# Antibody variants against ribosomal protein uS8

An arginine stands out from the β-strands of bacterial small ribosomal subunit protein uS8, offering a positive charge beside an exposed isoleucine and phenylalanine. Our starting antibody Fv sits across this patch.

Target sequence: MSFNDPIADFLTRIRNAQNAQRKYVDIMLSKMKINIANILKEHGFIENFIQNEKNRKMRIFLKYTSKRKGIIRQLKRVSKPGRRIYKPVDSLPRVLGGIGIALLSTSKGVIDDREARKLKVGGEVICYIW

Starting Fv: VH: QVQLVQSGAEVKKPGSSVKVSCKASGYTFTKHDMHWVRQAPGQGLEWIGVIDINEDFTAYNQKFKGRATITADKSTSTAYMELSSLRSEDTAVYYCARQPPNTVPAFWTLDVWGQGTLVTVSS VL: QIQLTQSPSSLSASVGDRVTITCSASSSVNTIYWYQQKPGKAPKAWIYKTSNLFSGVPSRFSGSGSGTDYTLTISSLQPEDFATYYCQQHSPPEYTFGGGTKVEIK

Predicted starting complex, target first:
């Protein structure tokens, strides 16, 4: 039985590692996960990530404040395999008044809500991050 | 009690290779990443790369990519660094250095160092 | 790639002097680590996460800074503090060291 959500698992592994004060977390590679990790890095939610093609894993280096508190406050899975959530560009939410981001899968690739508005495209809402 | 003991000094000709060993004792070898750092005479410290011994996961300073190879033998608790296509500029003391566990605040430091291995490259 | 520039490259000071060493990064970094190296010896981990002393490091040592500018200070220099001090940063997985500051006792 394989009713699973690899993206929900990915977000949960990051959350659990951050809650445990880990410096990094290793996660099985996929194109979608690499795309999400790139956007997390661009927004400063993670320090960096690297790929190990040999083991088909990625290593995500987590980011903390000087008080050892995780930079990522929340990772919320939105669209799920059993219930996909699509939004046109005019309906894209502002996560935490614009402080957070929404990640979308669009015809232009995996992008955040700001880039989606700029390109005037909607798409599947993957997750919210703040 | 934690100790890193490196192989002895070597004299090499340009174009050849060197392989430096670093034997660990006093701790669980696979629970700590191992780094290699070099220091040319009268110069500062230069990071070469790292191995995650448990996962056999390596990363290198781009300056050394293609020339440096870092490996480990779990059965002997020994890490190795091999540098190929040696030049006179590669004359340096080569150190192995241990990284603390992923769970501690000092993780991004190098907390235990080997004694160093002088590699001299001359014609 | 972030470069770390230490200044001065060397200094001479008397026992009891206050000594300050700087480490400047080419772009903002989250934190800095410090090492002490005596002639002919391997470096020793000295300060982690900008201001935290490793066990056995005398309380006369302190570290501070943020962004691009960091310092190591010795409040009252002692003869055993003769060494070269290196700053270090991480841009995972990479490590970068400063060029070092040699402290000599007059």
């Amino acid at each position: 039985m394989s009713f699973n959500d690899p993206i929900a698992d990915f977000l949960t592994r990051i959350r659990n590692a951050q809650n445990a004060q880990r410096k990094y977390v290793d996660i099985m590679l996929s194109k979608m996960k690499i795309n999400i990790a790139n956007i997390l890095k661009e927004h400063g939610f993670i320090e960096n990530f690297i790929q190990n093609e040999k083991n088909r894993k990625m290593r995500i280096f987590l980011k903390y404040t000087s008080k050892r508190k995780g930079i990522i406050r929340q990772l919320k899975r939105v669209s799920k395999p059993g219930r996909r959530i699509y939004k046109p560009v005019d309906s894209l939410p502002r996560v935490l008044g614009g402080i957070g981001i929404a990640l979308l899968s669009t015809s232009k690739g995996v992008i955040d809500d700001r880039e989606a508005r700029k390109l005037k495209v909607g798409g599947e809402v993957i997750c919210y991050i703040w | 009690q934690v100790q890193l003991v490196q192989s002895g000094a070597e004299v090499k000709k340009p174009g050849s290779s060197v392989k430096v060993s670093c034997k660990a004792s006093g701790y669980t070898f696979t629970k700590h990443d191992m780094h290699w750092v070099r220091q040319a005479p009268g110069q500062g410290l230069e990071w070469i790369g790292v191995i995650d011994i448990n996962e056999d996961f390596t990363a290198y300073n781009q300056k050394f990519k293609g020339r440096a190879t870092i490996t480990a033998d779990k059965s002997t608790s020994t890490a190795y660094m091999e540098l190929s296509s040696l030049r006179s500029e590669d004359t340096a003391v080569y150190y192995c250095a241990r990284q603390p566990p992923n769970t501690v605040p000092a993780f991004w430091t190098l907390d235990v160092w080997g004694q160093g291995t002088l590699v001299t490259v001359s014609s | 790639q972030i470069q770390l520039t230490q200044s001065p490259s060397s200094l001479s000071a008397s026992v009891g002097d206050r000594v300050t060493i700087t480490c400047s990064a080419s772009s903002s970094v989250n934190t800095i680590y410090w090492y002490q190296q005596k002639p002919g010896k391997a470096p020793k981990a000295w300060i982690y996460k900008t201001s935290n002393l490793f066990s056995g490091v005398p309380s006369r040592f302190s570290g501070s800074g943020s962004g691009t500018d960091y310092t190591l200070t010795i409040s009252s220099l002692q003869p055993e503090d003769f060494a070269t001090y290196y700053c270090q940063q991480h841009s995972p997985p990479e490590y970068t060291f400063g060029g070092g500051t040699k402290v000599e006792i007059k």

All structures and binding outcomes here are computational predictions, not measurements. Numbering runs sequentially along each chain, and each variant is built on the best design so far, called the reference.

## 1. Light-chain p.Asn30Ile

Light-chain Asn30, in CDR-L1, hydrogen-bonds to target Glu47. Substituting isoleucine gives a predicted loss. The complex cannot be modelled reliably, perhaps because a hydrocarbon side chain cannot keep that bond.

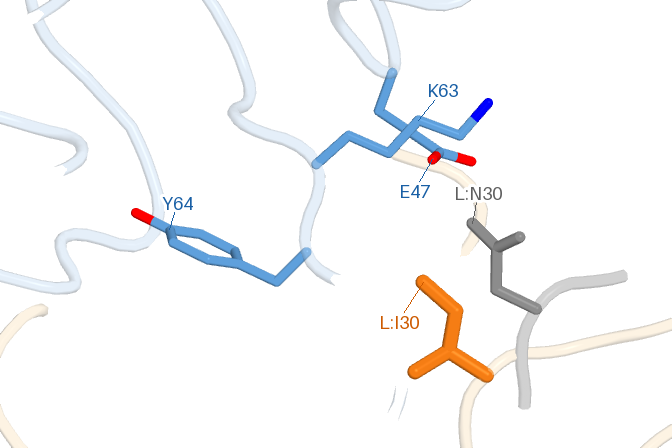
Light-chain p.Asn30Ile, with the old side chain gray, the new one orange, and target Glu47, Lys63 and Tyr64 blue. Dashes in these pictures mark polar contacts in a single prediction; the text counts only contacts that most of the models share.

## 2. Heavy-chain p.Asn102Pro/p.Thr103Gly

In CDR-H3, Asn102 lies against target Lys23 and Tyr24 and hydrogen-bonds to the lysine's backbone, while its neighbour Thr103 has no consistent contact. Together the substitutions bring a predicted loss. The antibody's placement becomes uncertain. Proline restricts a backbone and glycine loosens it, so either could disturb the loop.

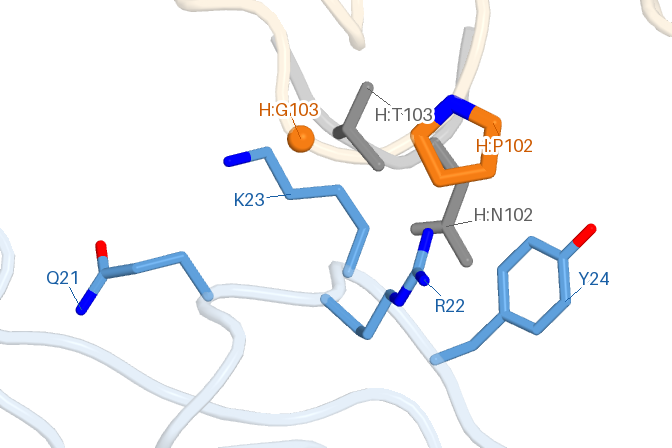
Heavy-chain p.Asn102Pro/p.Thr103Gly overlaid on the reference pose, with target Gln21, Arg22, Lys23 and Tyr24.

## 3. Heavy-chain p.Glu55Gln

Glu55 of CDR-H2 makes a salt bridge with target Lys57 and a backbone hydrogen bond to target Asn55. The result with glutamine is a predicted loss. No dependable arrangement emerges, and since the two side chains are similar in size, the missing charge is the likely cause.

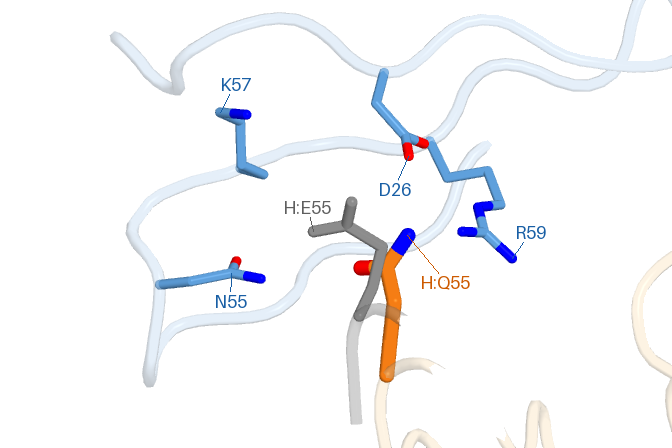
Heavy-chain p.Glu55Gln near target Asp26, Asn55, Lys57 and Arg59.

## 4. Heavy-chain p.Asn102Pro

This time only heavy-chain Asn102, the partner of target Lys23 and Tyr24, is replaced. A predicted gain makes this variant the reference.

The proline merely grazes Lys23, but contacts shift elsewhere. Heavy-chain Phe57 adds packing against target Lys57 and Met58, and heavy-chain Glu55 approaches the similarly charged target Asp26. Heavy-chain Phe107 and Trp108 release target Tyr24 and Lys23, respectively, and light-chain Asn30 loses its bond to target Glu47. A stiffer CDR-H3 may seat the antibody better overall. The comparison also points to glycine as the liability in variant 2.

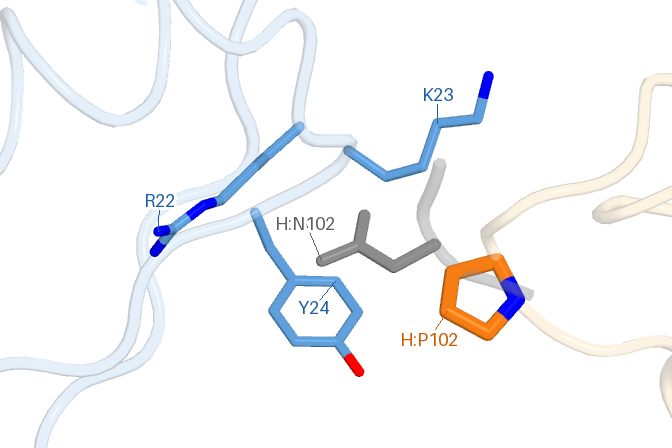
Heavy-chain p.Asn102Pro beside target Arg22, Lys23 and Tyr24.

## 5. Heavy-chain p.Val104Ser/p.Phe107Tyr

Within CDR-H3, Val104 has no stable partner and Phe107 rests on target Lys23. The pair yields a predicted gain, and both are carried forward.

Tyr107 keeps that packing, and Ser104 brushes the same lysine. Heavy-chain Pro102 gains a backbone hydrogen bond to it, and heavy-chain Trp108 packs against it again. A more polar loop may settle better around Lys23, though neither substitution can be credited alone.

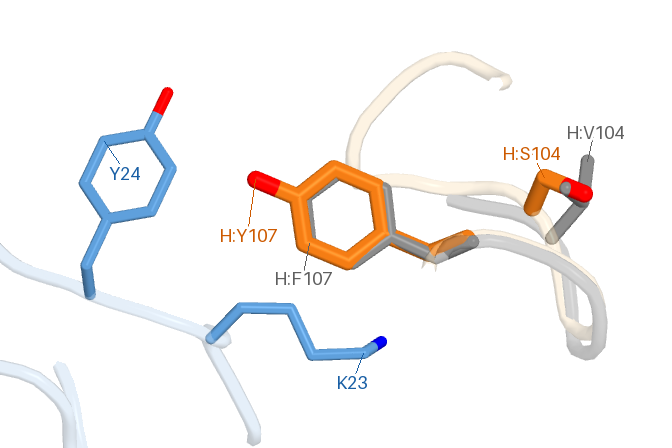
Heavy-chain p.Val104Ser/p.Phe107Tyr with target Lys23 and Tyr24.

## 6. Heavy-chain p.Thr58Lys

Thr58, in CDR-H2, makes only glancing contact with target Ile50. Lysine produces a predicted gain and joins the reference.

Its own contact is just as marginal. Heavy-chain Glu55 gains a backbone hydrogen bond to target Asn52, while heavy-chain Trp108 leaves target Lys23. The benefit may be indirect, as these contacts do not clearly explain it.

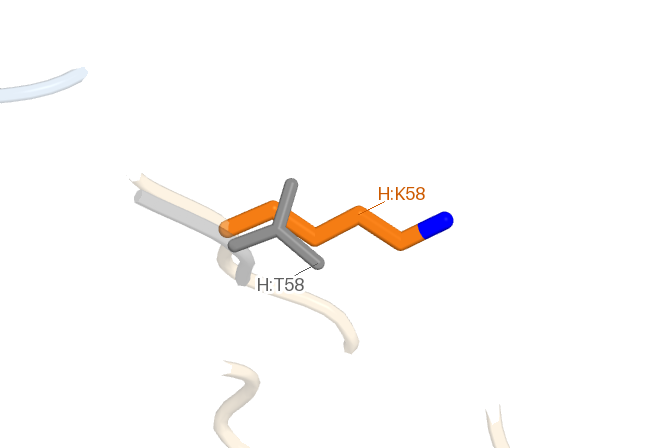
Heavy-chain p.Thr58Lys, with no target residue near enough to draw.

## 7. Heavy-chain p.Asp56Gln

In the reference, heavy-chain Asp56 makes a backbone hydrogen bond to target Asn52. With glutamine the prediction is essentially unchanged, so aspartate stays. The bond persists, probably because it depends little on the side chain.

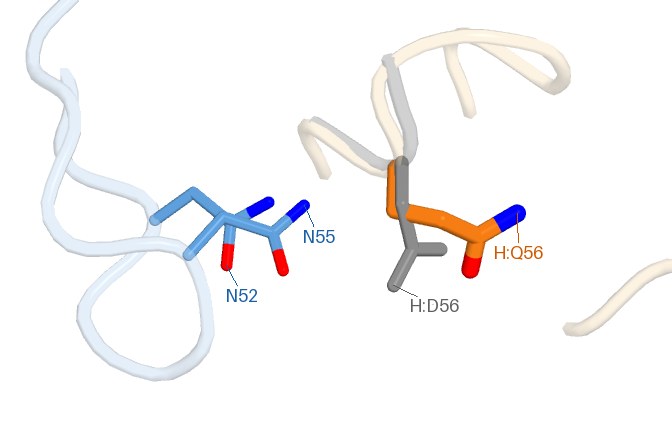
Heavy-chain p.Asp56Gln beside target Asn52 and Asn55.

## 8. Light-chain p.Pro93Ile

Pro93 of CDR-L3 nestles against target Ile50 and Phe61. A large predicted loss follows its replacement by isoleucine. The model no longer places the antibody convincingly, suggesting that hydrophobicity is insufficient without proline's compact ring or constrained backbone.

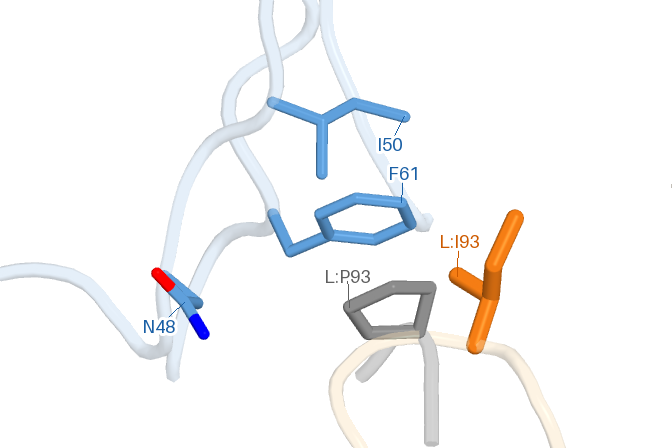
Light-chain p.Pro93Ile with target Asn48, Ile50 and Phe61.

## 9. Heavy-chain p.Glu55Asp

Heavy-chain Glu55 now sits near target Asp26 and has its backbone hydrogen bond to target Asn52. Shortening it to aspartate causes a large predicted loss. There is no trustworthy geometry to inspect, but the shorter side chain may hold its charge in a poorer spot. Taken with variant 3, this suggests that both reach and charge matter.

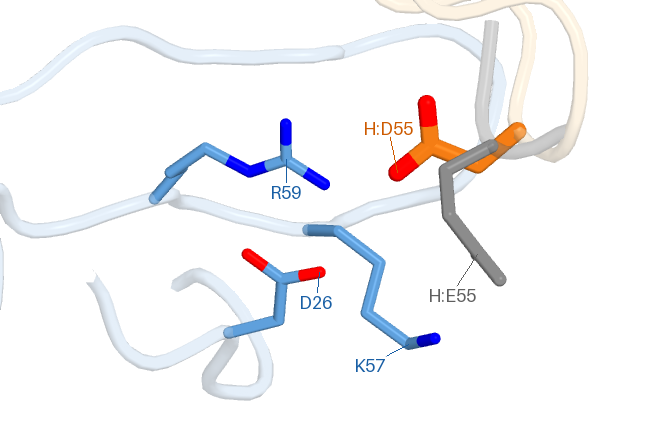
Heavy-chain p.Glu55Asp superimposed on the reference pose, with target Asp26, Lys57 and Arg59.

## 10. Heavy-chain p.Ser104Gln / light-chain p.Pro92His

Heavy-chain Ser104 skims target Lys23, whereas light-chain Pro92 packs against target Glu47 and Phe61 and makes a backbone hydrogen bond to target Asn48. Changing both leads to a large predicted loss. The binding mode is left unresolved. A bulky histidine at the closely packed position is the likelier culprit, but the effects are not separated.

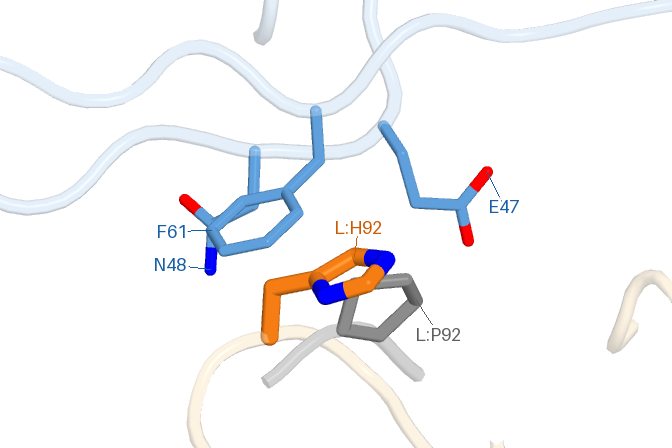
Light-chain p.Pro92His near target Glu47, Asn48 and Phe61.

## 11. Heavy-chain p.Asp52Glu/p.Ser104Val

Asp52 of CDR-H2 forms a salt bridge with target Arg59, the arginine on the strands, and heavy-chain Ser104 lightly touches target Lys23. Here the predicted loss is large. The complex is poorly defined. A longer acid might misalign the salt bridge, although the return to valine could also contribute.

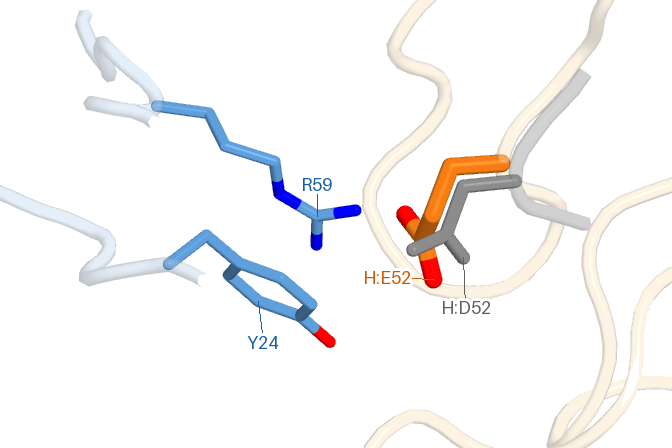
Heavy-chain p.Asp52Glu beside target Tyr24 and Arg59.

## 12. Light-chain p.Asn30Ile

The substitution from variant 1 recurs, with light-chain Asn30 now only grazing target Tyr64. The predicted effect is neutral, and the reference stands.

Isoleucine brushes target Tyr64 and Ser66, and light-chain Lys49 is no longer close to the like charge of target Arg68. With the bond to target Glu47 already gone, asparagine presumably has little left to lose.

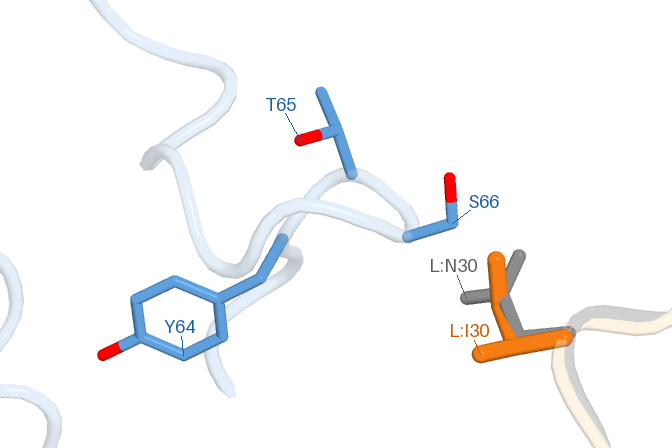
Light-chain p.Asn30Ile with target Tyr64, Thr65 and Ser66.

## 13. Heavy-chain p.Phe57His

Phe57 of CDR-H2 is surrounded by target Asp26, Ile50, Gln51, Asn52, Lys57, Met58 and Arg59. Histidine incurs a large predicted loss. Its contacts cannot be assigned with confidence, but a smaller, more polar ring probably covers Ile50 and the aliphatic parts of its neighbours less well.

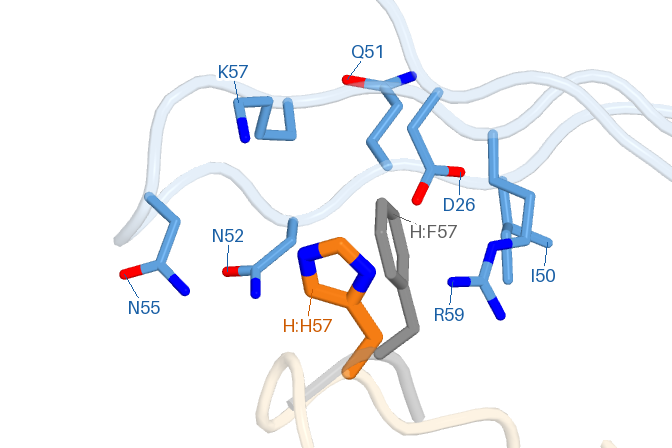
Heavy-chain p.Phe57His overlaid on the reference pose, among target residues including Ile50, Asn52, Lys57 and Arg59.

## 14. Heavy-chain p.Asp52Arg / light-chain p.Pro93Gly

Heavy-chain Asp52 pairs with target Arg59, and light-chain Pro93 covers target Ile50 and Phe61. This combination shows a large predicted loss. No reliable complex results. Arginine would face another positive charge, and glycine would give up both packing and rigidity, so either might suffice.

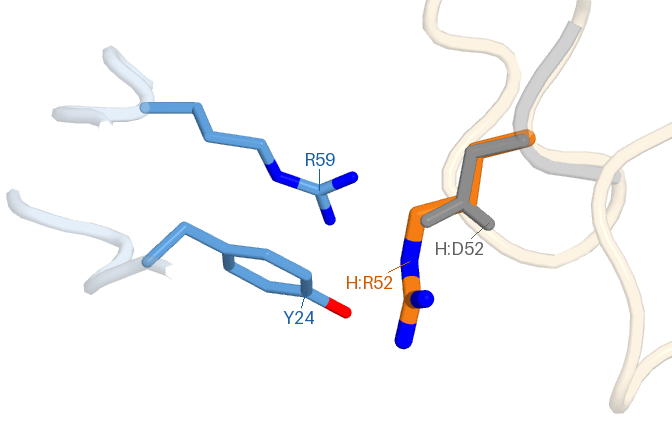
Heavy-chain p.Asp52Arg laid onto the reference pose, with target Tyr24 and Arg59.

## What this target asks of a binder

The best design is variant 6, a large predicted gain over the start with a confidently modelled interface. It carries heavy-chain p.Thr58Lys/p.Asn102Pro/p.Val104Ser/p.Phe107Tyr and an unchanged light chain.

Final Fv: VH: QVQLVQSGAEVKKPGSSVKVSCKASGYTFTKHDMHWVRQAPGQGLEWIGVIDINEDFKAYNQKFKGRATITADKSTSTAYMELSSLRSEDTAVYYCARQPPPTSPAYWTLDVWGQGTLVTVSS VL: QIQLTQSPSSLSASVGDRVTITCSASSSVNTIYWYQQKPGKAPKAWIYKTSNLFSGVPSRFSGSGSGTDYTLTISSLQPEDFATYYCQQHSPPEYTFGGGTKVEIK

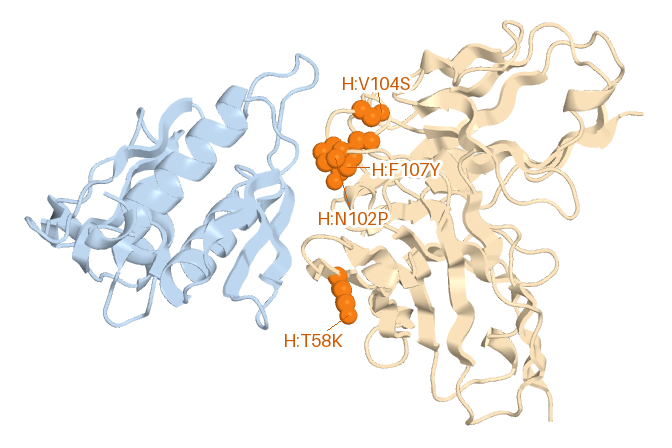
The final complex, with the target pale blue, the antibody pale orange and the substituted side chains as orange spheres.

The predictions favor an interface carried by CDR-H2 and CDR-L3. Heavy-chain Asp52 supplies a short acid for target Arg59, heavy-chain Phe57 lays a nonpolar ring on the strands, and heavy-chain position 55 prefers glutamate despite the nearby target Asp26. Light-chain Pro92 and Pro93 provide compact, rigid cover for target Phe61 and Ile50. The evidence for Asp52 and Pro92 rests on contacts and paired substitutions only.

Around target Lys23 and Tyr24, the favored CDR-H3 has Pro102 and the Ser104/Tyr107 pair, while its Trp108 reaches target Phe61. Lysine is preferred at heavy-chain position 58 despite minimal contact. Heavy-chain position 56 and light-chain position 30 look more permissive in the final design.

The predictions argue against glycine after heavy-chain Pro102, shortening or neutralizing heavy-chain Glu55, and disturbing the salt bridge, phenylalanine and prolines that meet the target's strands.